Target, a response regulator receiver protein: MNKTEILVVGRHEQILETVVRLINNNPEWHGVGALTNAEAIQLFNHEVFDLVLLSSGIDKTEENDLRAYFIDHRPNTLIVQHYGGGSGLLTAEIYEALKNKQ

Starting design, an 86-residue minibinder: SSEAEEVMELLEDLESSIKGLPKFARKSKYPKEIIEIFEDYYDEMVEELEEMLDEMEEEGDPDAEELREYLEELKNMFRDILKELQ

This is the structural model for those sequences.
């Protein structure tokens, strides 16, 4: 049971739910979602994640706060920021980030 | 209606995702895998939207017809994009 642990941070509940469901459909991945910075930080403190995905719905100030927190606590955390073009590209971005790390 | 607003938000996200796919796939070292992964998202989103639209139609929501036309436009757009990427 050696799954990639993925934290997805977003702001739209139904879109986040779909993205997390798609992640969990992959037998090599396990995903959890957070709708707020407080939720994301709480999850990050209680689990070890291989990758954190920050969705495009997060404003720049919130993004900077999360990134600073994650790097201060686990400097080698892989953080992927969504480049735009809708949430449907999020799981593809995860796949590519993990492949490029190899 | 609040259902119509939610459906519109999902349709707009779907449209942005479809329009973003060609550029992302062309930059990727793994274009076939990227397209397959996107198709899973597309299939799930379309299924969810059709269920929501079916419920709106059953309730007589006047927005349902226009929103279903938007969804059909997006299906046509995706079909065309897939042909281009093959």
């Amino acid at each position: 049971m050696n799954k990639t642990e993925i934290l997805v941070v977003g702001r739209h509940e139904q879109i986040l739910e779909t993205v997390v469901r798609l992640i969990n459909n992959n037998p090599e991945w396990h995903g959890v979602g957070a709708l707020t910075n407080a939720e994301a930080i709480q999850l990050f403190n209680h689990e070890v994640f291989d990758l954190v995905l920050l969705s495009s719905g997060i404003d720049k100030t919130e993004e900077n706060d999360l990134r600073a927190y994650f790097i201060d606590h686990r400097p080698n955390t892989l953080i992927v920021q969504h480049y735009g073009g809708g949430s449907g590209l999020l799981t593809a971005e995860i796949y590519e980030a993990l492949k490029n790390k190899q | 209606s609040s259902e119509a607003e939610e459906v519109m938000e999902l349709l707009e996200d779907l449209e942005s995702s479809i329009k973003g796919l060609p550029k992302f796939a062309r930059k990727s070292k793994y274009p076939k895998e990227i397209i397959e992964i996107f198709e899973d998202y597309y299939d799930e989103m379309v299924e969810e939207l059709e269920e929501m639209l079916d419920e709106m139609e059953e309730e007589g929501d006047p927005d349902a017809e226009e929103l279903r036309e938007y969804l059909e436009e997006l299906k046509n757009m995706f079909r065309d994009i897939l042909k281009e990427l093959q």

The site was largely helical. Target Gln14, Ile15, Thr18, Arg21 and Leu22 formed one side. On the other, a loop bearing target Gly85 and Gly86 led into a helix presenting Ser87, Gly88, Leu89, Thr91, Ala92, Glu93, Tyr95, Glu96 and Lys99. The binder met this surface with its first two helices and the loop between them. All structures and outcomes here were computed, and none was tested by experiment. Each candidate was made from, and compared with, the best design so far, called the incumbent.

The first candidate carried I37T and Y41N in helix 2, and their effect was to reduce predicted binding greatly. Binder Thr37 still touched target Thr91 and Ala92 but no longer reached Tyr95. Binder Asn41 stayed against target Leu22 and formed hydrogen bonds to Thr91 and the Gly88 backbone. These bonds apparently could not repay the loss of nonpolar bulk.

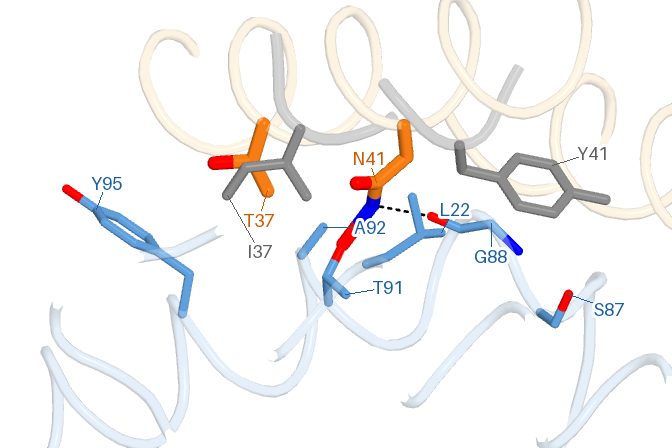
Y41N and I37T near target Leu22, Gly88, Thr91 and Tyr95, with old side chains gray, new ones orange and target residues blue. In every panel, a dashed line is a polar contact in that particular model; the text counts only contacts that most of the models share.

When F24Y and Y41W were introduced, the computed verdict was improvement. In helix 1, binder Tyr24 kept the phenylalanine's packing against target Leu89 and Glu93, left Ala92, and added a hydrogen bond to Glu96. Binder Trp41 covered target Ser87 as well as Leu22 and Gly88. Glycine leaves the backbone exposed, which may suit a broad ring. Neither replacement could be credited alone, and both entered the new incumbent.

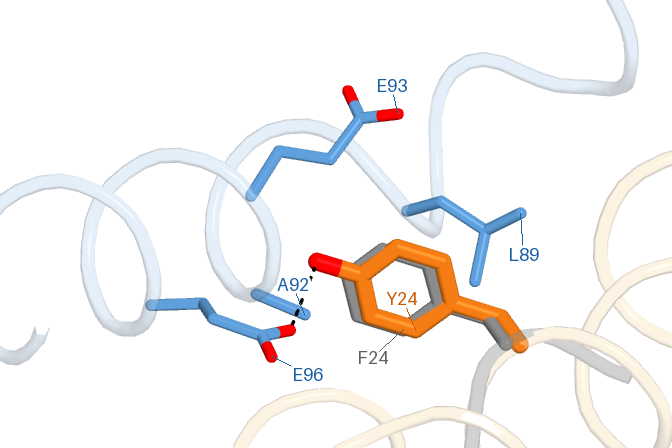
F24Y beside target Leu89, Ala92, Glu93 and Glu96.

Once L10F, Y30H and I37T were in the sequence, predicted affinity was much lower. Binder Phe10 added target Gln14 to its Ile15 contact, but His30 in the binder's loop lost target Tyr95 and Glu96, keeping only Lys99. Binder Thr37 held only target Thr91. Two side chains had thus withdrawn from target Tyr95, a plausible cause of the decline.

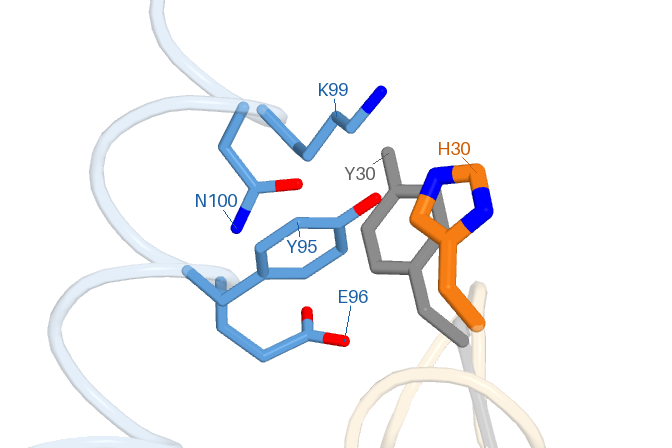
Y30H beside target Tyr95, Glu96 and Lys99.

In silico, the affinity of the E6D and D13Q candidate declined relative to the incumbent. In helix 1, the shorter Asp6 all but lost target Gln14. Binder Gln13 retained the hydrogen bonds to the side chain and backbone of target Ser87, yet no longer packed against that residue. Side-chain length may have mattered at either position.

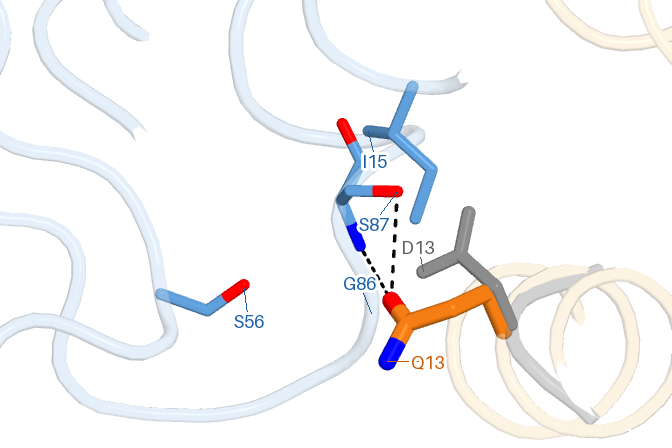
D13Q beside target Ile15, Gly86 and Ser87.

For S17T with Y24H, the prediction was greatly weakened binding. Binder Thr17 preserved the serine's hydrogen bonds to the target backbone and added packing against Gly88. Binder His24 touched target Leu89 and Ala92 but gave up Glu93 and the bond to Glu96, suggesting that the smaller ring lacked tyrosine's reach.

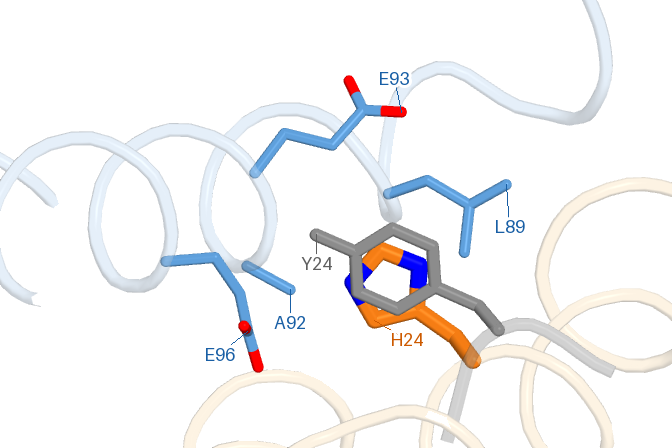
Y24H beside target Leu89, Ala92, Glu93 and Glu96.

What S28E and F38E did to modelled binding was to reduce it sharply. Ser28 in the binder's loop had formed a hydrogen bond to target Glu96, whereas glutamate put a like charge beside it. In helix 2, Glu38 scarcely reached target Gly88 and Leu89, which the phenylalanine had covered. Charge repulsion and lost nonpolar packing probably both contributed.

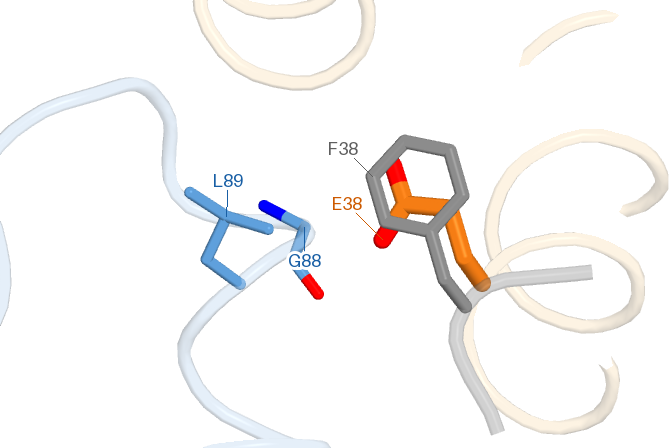
F38E beside target Gly88 and Leu89.

With G20N and E44V introduced, the predicted verdict was better binding. Binder Gly20 had hardly met the target, but Asn20 lay against target Gly85 and formed a hydrogen bond to its backbone. Binder Val44 exchanged a salt bridge to target Arg21 and contact with Leu22 for packing against Thr18 and Arg21, while binder Glu48 took over the salt bridge. The design seemingly gained contact without sacrificing the charge pair, and it became the incumbent.

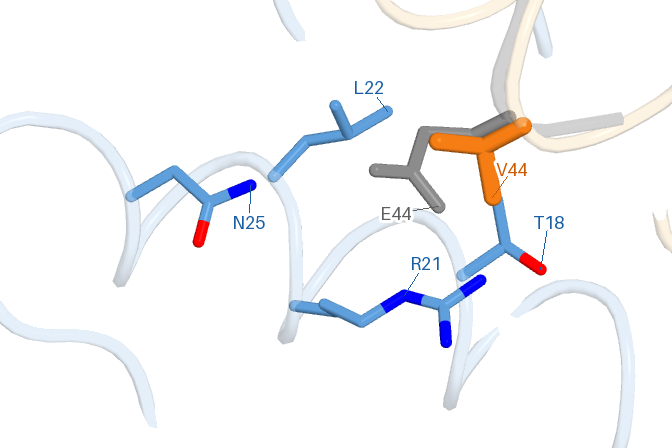
E44V beside target Thr18, Arg21 and Leu22.

Once D13L and E33F were present, expected affinity was far lower, and the binder could not be placed reliably on the target. There were therefore no new contacts to interpret. Leucine could not have made the side-chain hydrogen bonds from binder Asp13 to target Ser87, a likely cost, although replacing binder Glu33 beside target Tyr95 may also have mattered.

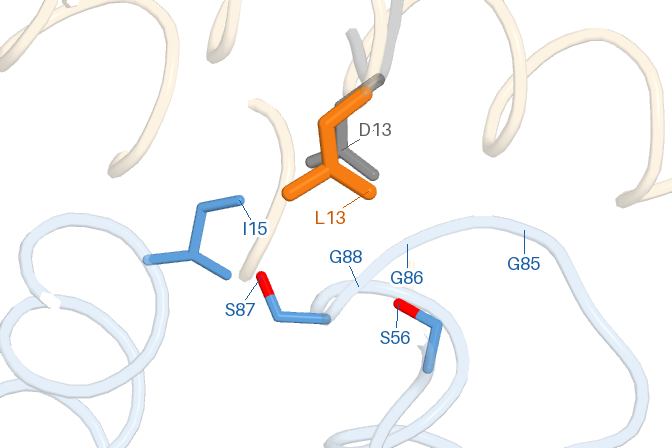
D13L with target Ile15, Gly86 and Ser87.

The computed affinity of the S16A and E48D candidate was on par with the incumbent. Binder position 16 only grazed target Gly85 and Gly86 with either side chain, and binder Asp48 preserved the salt bridge to target Arg21. The interface had changed little, and neither replacement was kept.

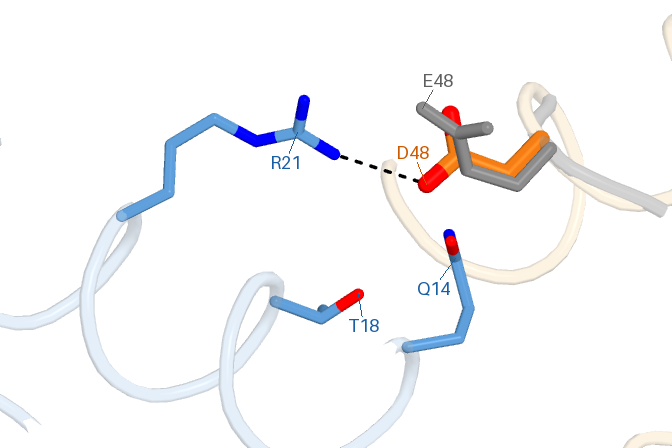
E48D beside target Gln14, Thr18 and Arg21.

For N20H with W41L, the call was much weaker predicted binding. Binder His20 remained against target Gly85 but lost the backbone hydrogen bond. Binder Leu41 kept target Leu22 and Gly88 and traded Ser87 for Val19. Nonpolar character alone may not have substituted for the broad indole ring, though that effect could not be separated from the lost bond.

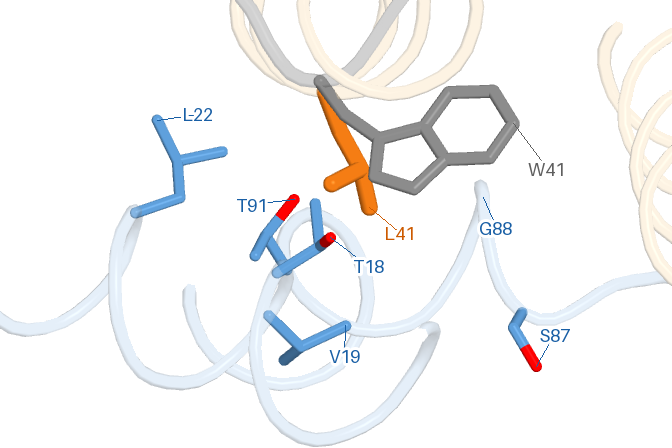
W41L beside target Val19, Leu22, Ser87 and Gly88.

Together, S17V, Y24W and D40P reduced predicted binding severely and left no trustworthy model of the complex. Valine lacked the hydroxyl of binder Ser17, which had bonded to the backbone of target Ser87 and Gly88, and tryptophan removed the tyrosine hydroxyl near target Glu96. Binder position 40 had little contact with the target, but proline there could have disrupted helix 2. Any of these might have been responsible.

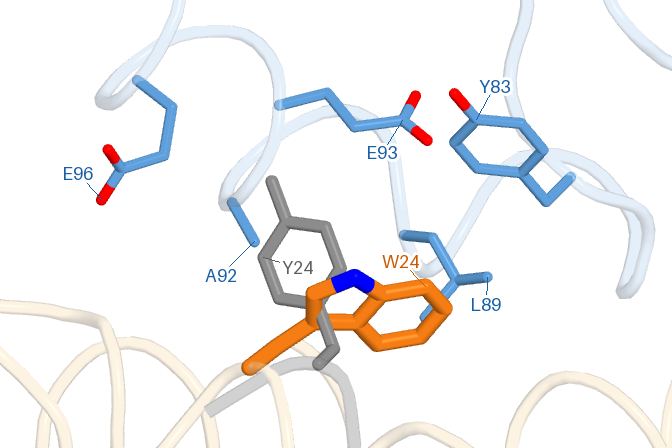
Y24W with target Leu89, Ala92, Glu93 and Glu96.

When Y24R, E33D and I37W were introduced, the computed verdict was a large impairment. Binder Arg24 formed a salt bridge with target Glu93, as binder Asp33 did with target Lys99, but the hydrogen bond from binder position 24 to target Glu96 disappeared. Binder Trp37 reached target Trp29 and left Ala92. Exposed salt bridges often contribute little because water competes for the charges, and tryptophan may have been too bulky here, but the contacts alone did not explain so large a loss.

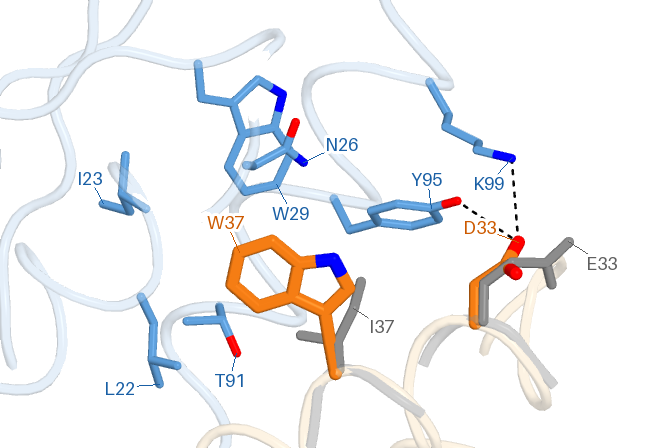
I37W and E33D near target Trp29, Thr91, Tyr95 and Lys99.

With Y24F and E48W in the sequence, predicted affinity was lower. Binder Phe24 packed broadly over target Leu89, Ala92, Glu93 and Glu96 but had no hydroxyl to offer Glu96. Binder Trp48 gave up the salt bridge to target Arg21 for contact with Glu17 and a hydrogen bond to Thr18. The new contacts seemed to be worth less than the polar pairings they displaced.

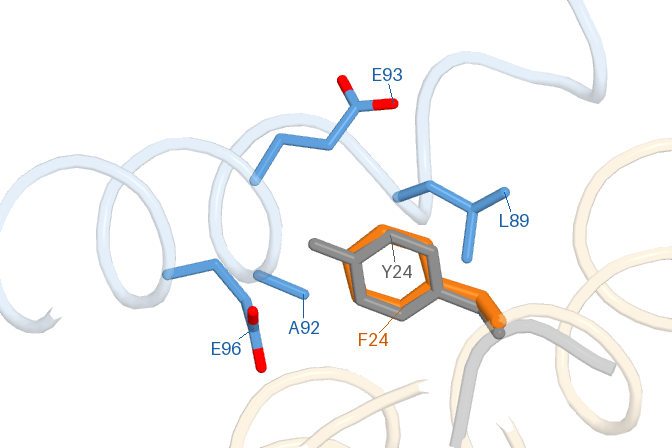
Y24F beside target Leu89, Ala92, Glu93 and Glu96.

In silico, the candidate bearing Y24R and E48I fell below the incumbent in affinity. Binder Arg24 formed salt bridges with target Glu93 and Glu96, while binder Ile48 rested against target Thr18 and lost the pairing with Arg21. Either a flexible arginine was a poor substitute for the tyrosine ring, or its gains failed to offset the missing acid.

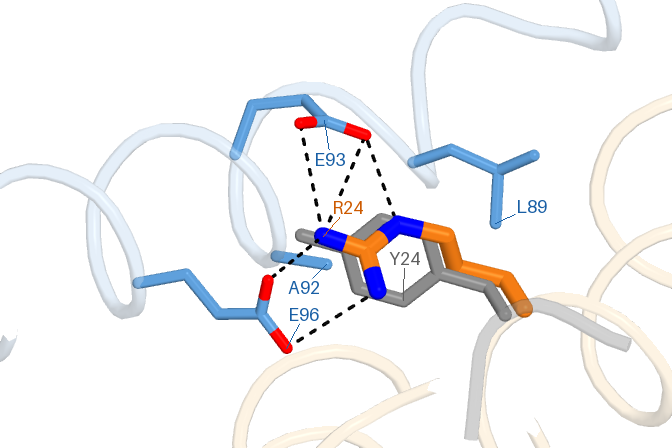
Y24R beside target Leu89, Ala92, Glu93 and Glu96.

For Y30E, I37Q and W41T, the prediction was far weaker binding. Binder Glu30 made a hydrogen bond to target Tyr95 and a salt bridge to Lys99. However, binder Gln37 lost nearly all the isoleucine's packing, and binder Thr41 left target Ser87 while bonding to Thr91. The hydrogen bonds from binder Asn20 and Tyr24 also vanished. As in the first candidate, polar side chains appeared ill suited to this face of helix 2.

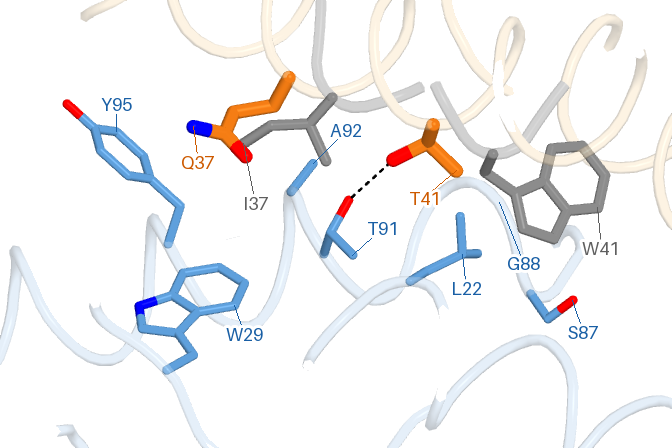
W41T and I37Q near target Leu22, Gly88, Thr91 and Tyr95.

What E9I, L21F and I37M did to predicted binding was to improve it. Binder Ile9 replaced a hydrogen bond to target His12 with packing, and binder Phe21 rested on target Leu89, which the leucine had only brushed, although binder Phe38 lost that contact. Binder Met37 kept target Thr91 and Tyr95 and exchanged Ala92 for Trp29. Tryptophan had touched the same residues in a losing candidate, so reaching Trp29 was not sufficient. The flexible methionine may have fitted better, or the accompanying replacements may have made the difference. All three were kept.

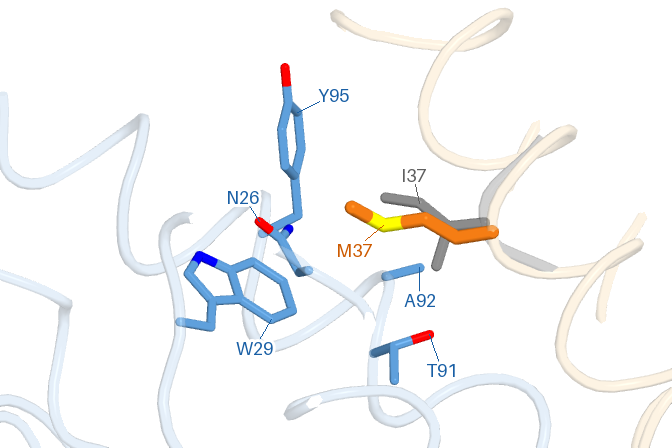
I37M beside target Trp29, Thr91, Ala92 and Tyr95.

This candidate was the best overall. It carried E9I, G20N, L21F, F24Y, I37M, Y41W and E44V, had a confidently modelled interface, and was predicted to bind far better than the starting design.

Final design: SSEAEEVMILLEDLESSIKNFPKYARKSKYPKEIIEMFEDWYDVMVEELEEMLDEMEEEGDPDAEELREYLEELKNMFRDILKELQ

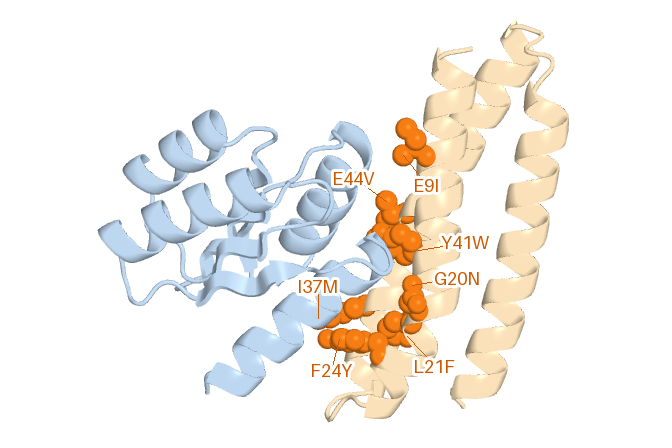
The whole final complex, with the target pale blue, the binder pale orange and side chains that differ from the start as orange spheres.

Because replacements always came in groups, the preferences of single positions remained inferences. The predictions favored a nonpolar center, with a large aromatic at binder position 41 over target Leu22, Ser87 and Gly88, and methionine or isoleucine at binder position 37 against target Thr91 and Tyr95. Phenylalanines at binder positions 21 and 38 covered target Leu89 and Gly88, and binder Val44 extended the packing to target Thr18.

Around that center, they favored short polar side chains, binder Asp13, Ser17 and Asn20, bonded to the target backbone between Gly85 and Gly88. They also favored binder Tyr24 and Ser28 as hydrogen-bond partners for target Glu96, binder Tyr30 against target Tyr95, and an acid near target Arg21, a role that had passed to binder Glu47 in the final model. They disfavored small or polar replacements in the nonpolar center, an acid beside target Glu96, proline within helix 2, and giving up ring packing or backbone hydrogen bonds, even where new salt bridges appeared in return.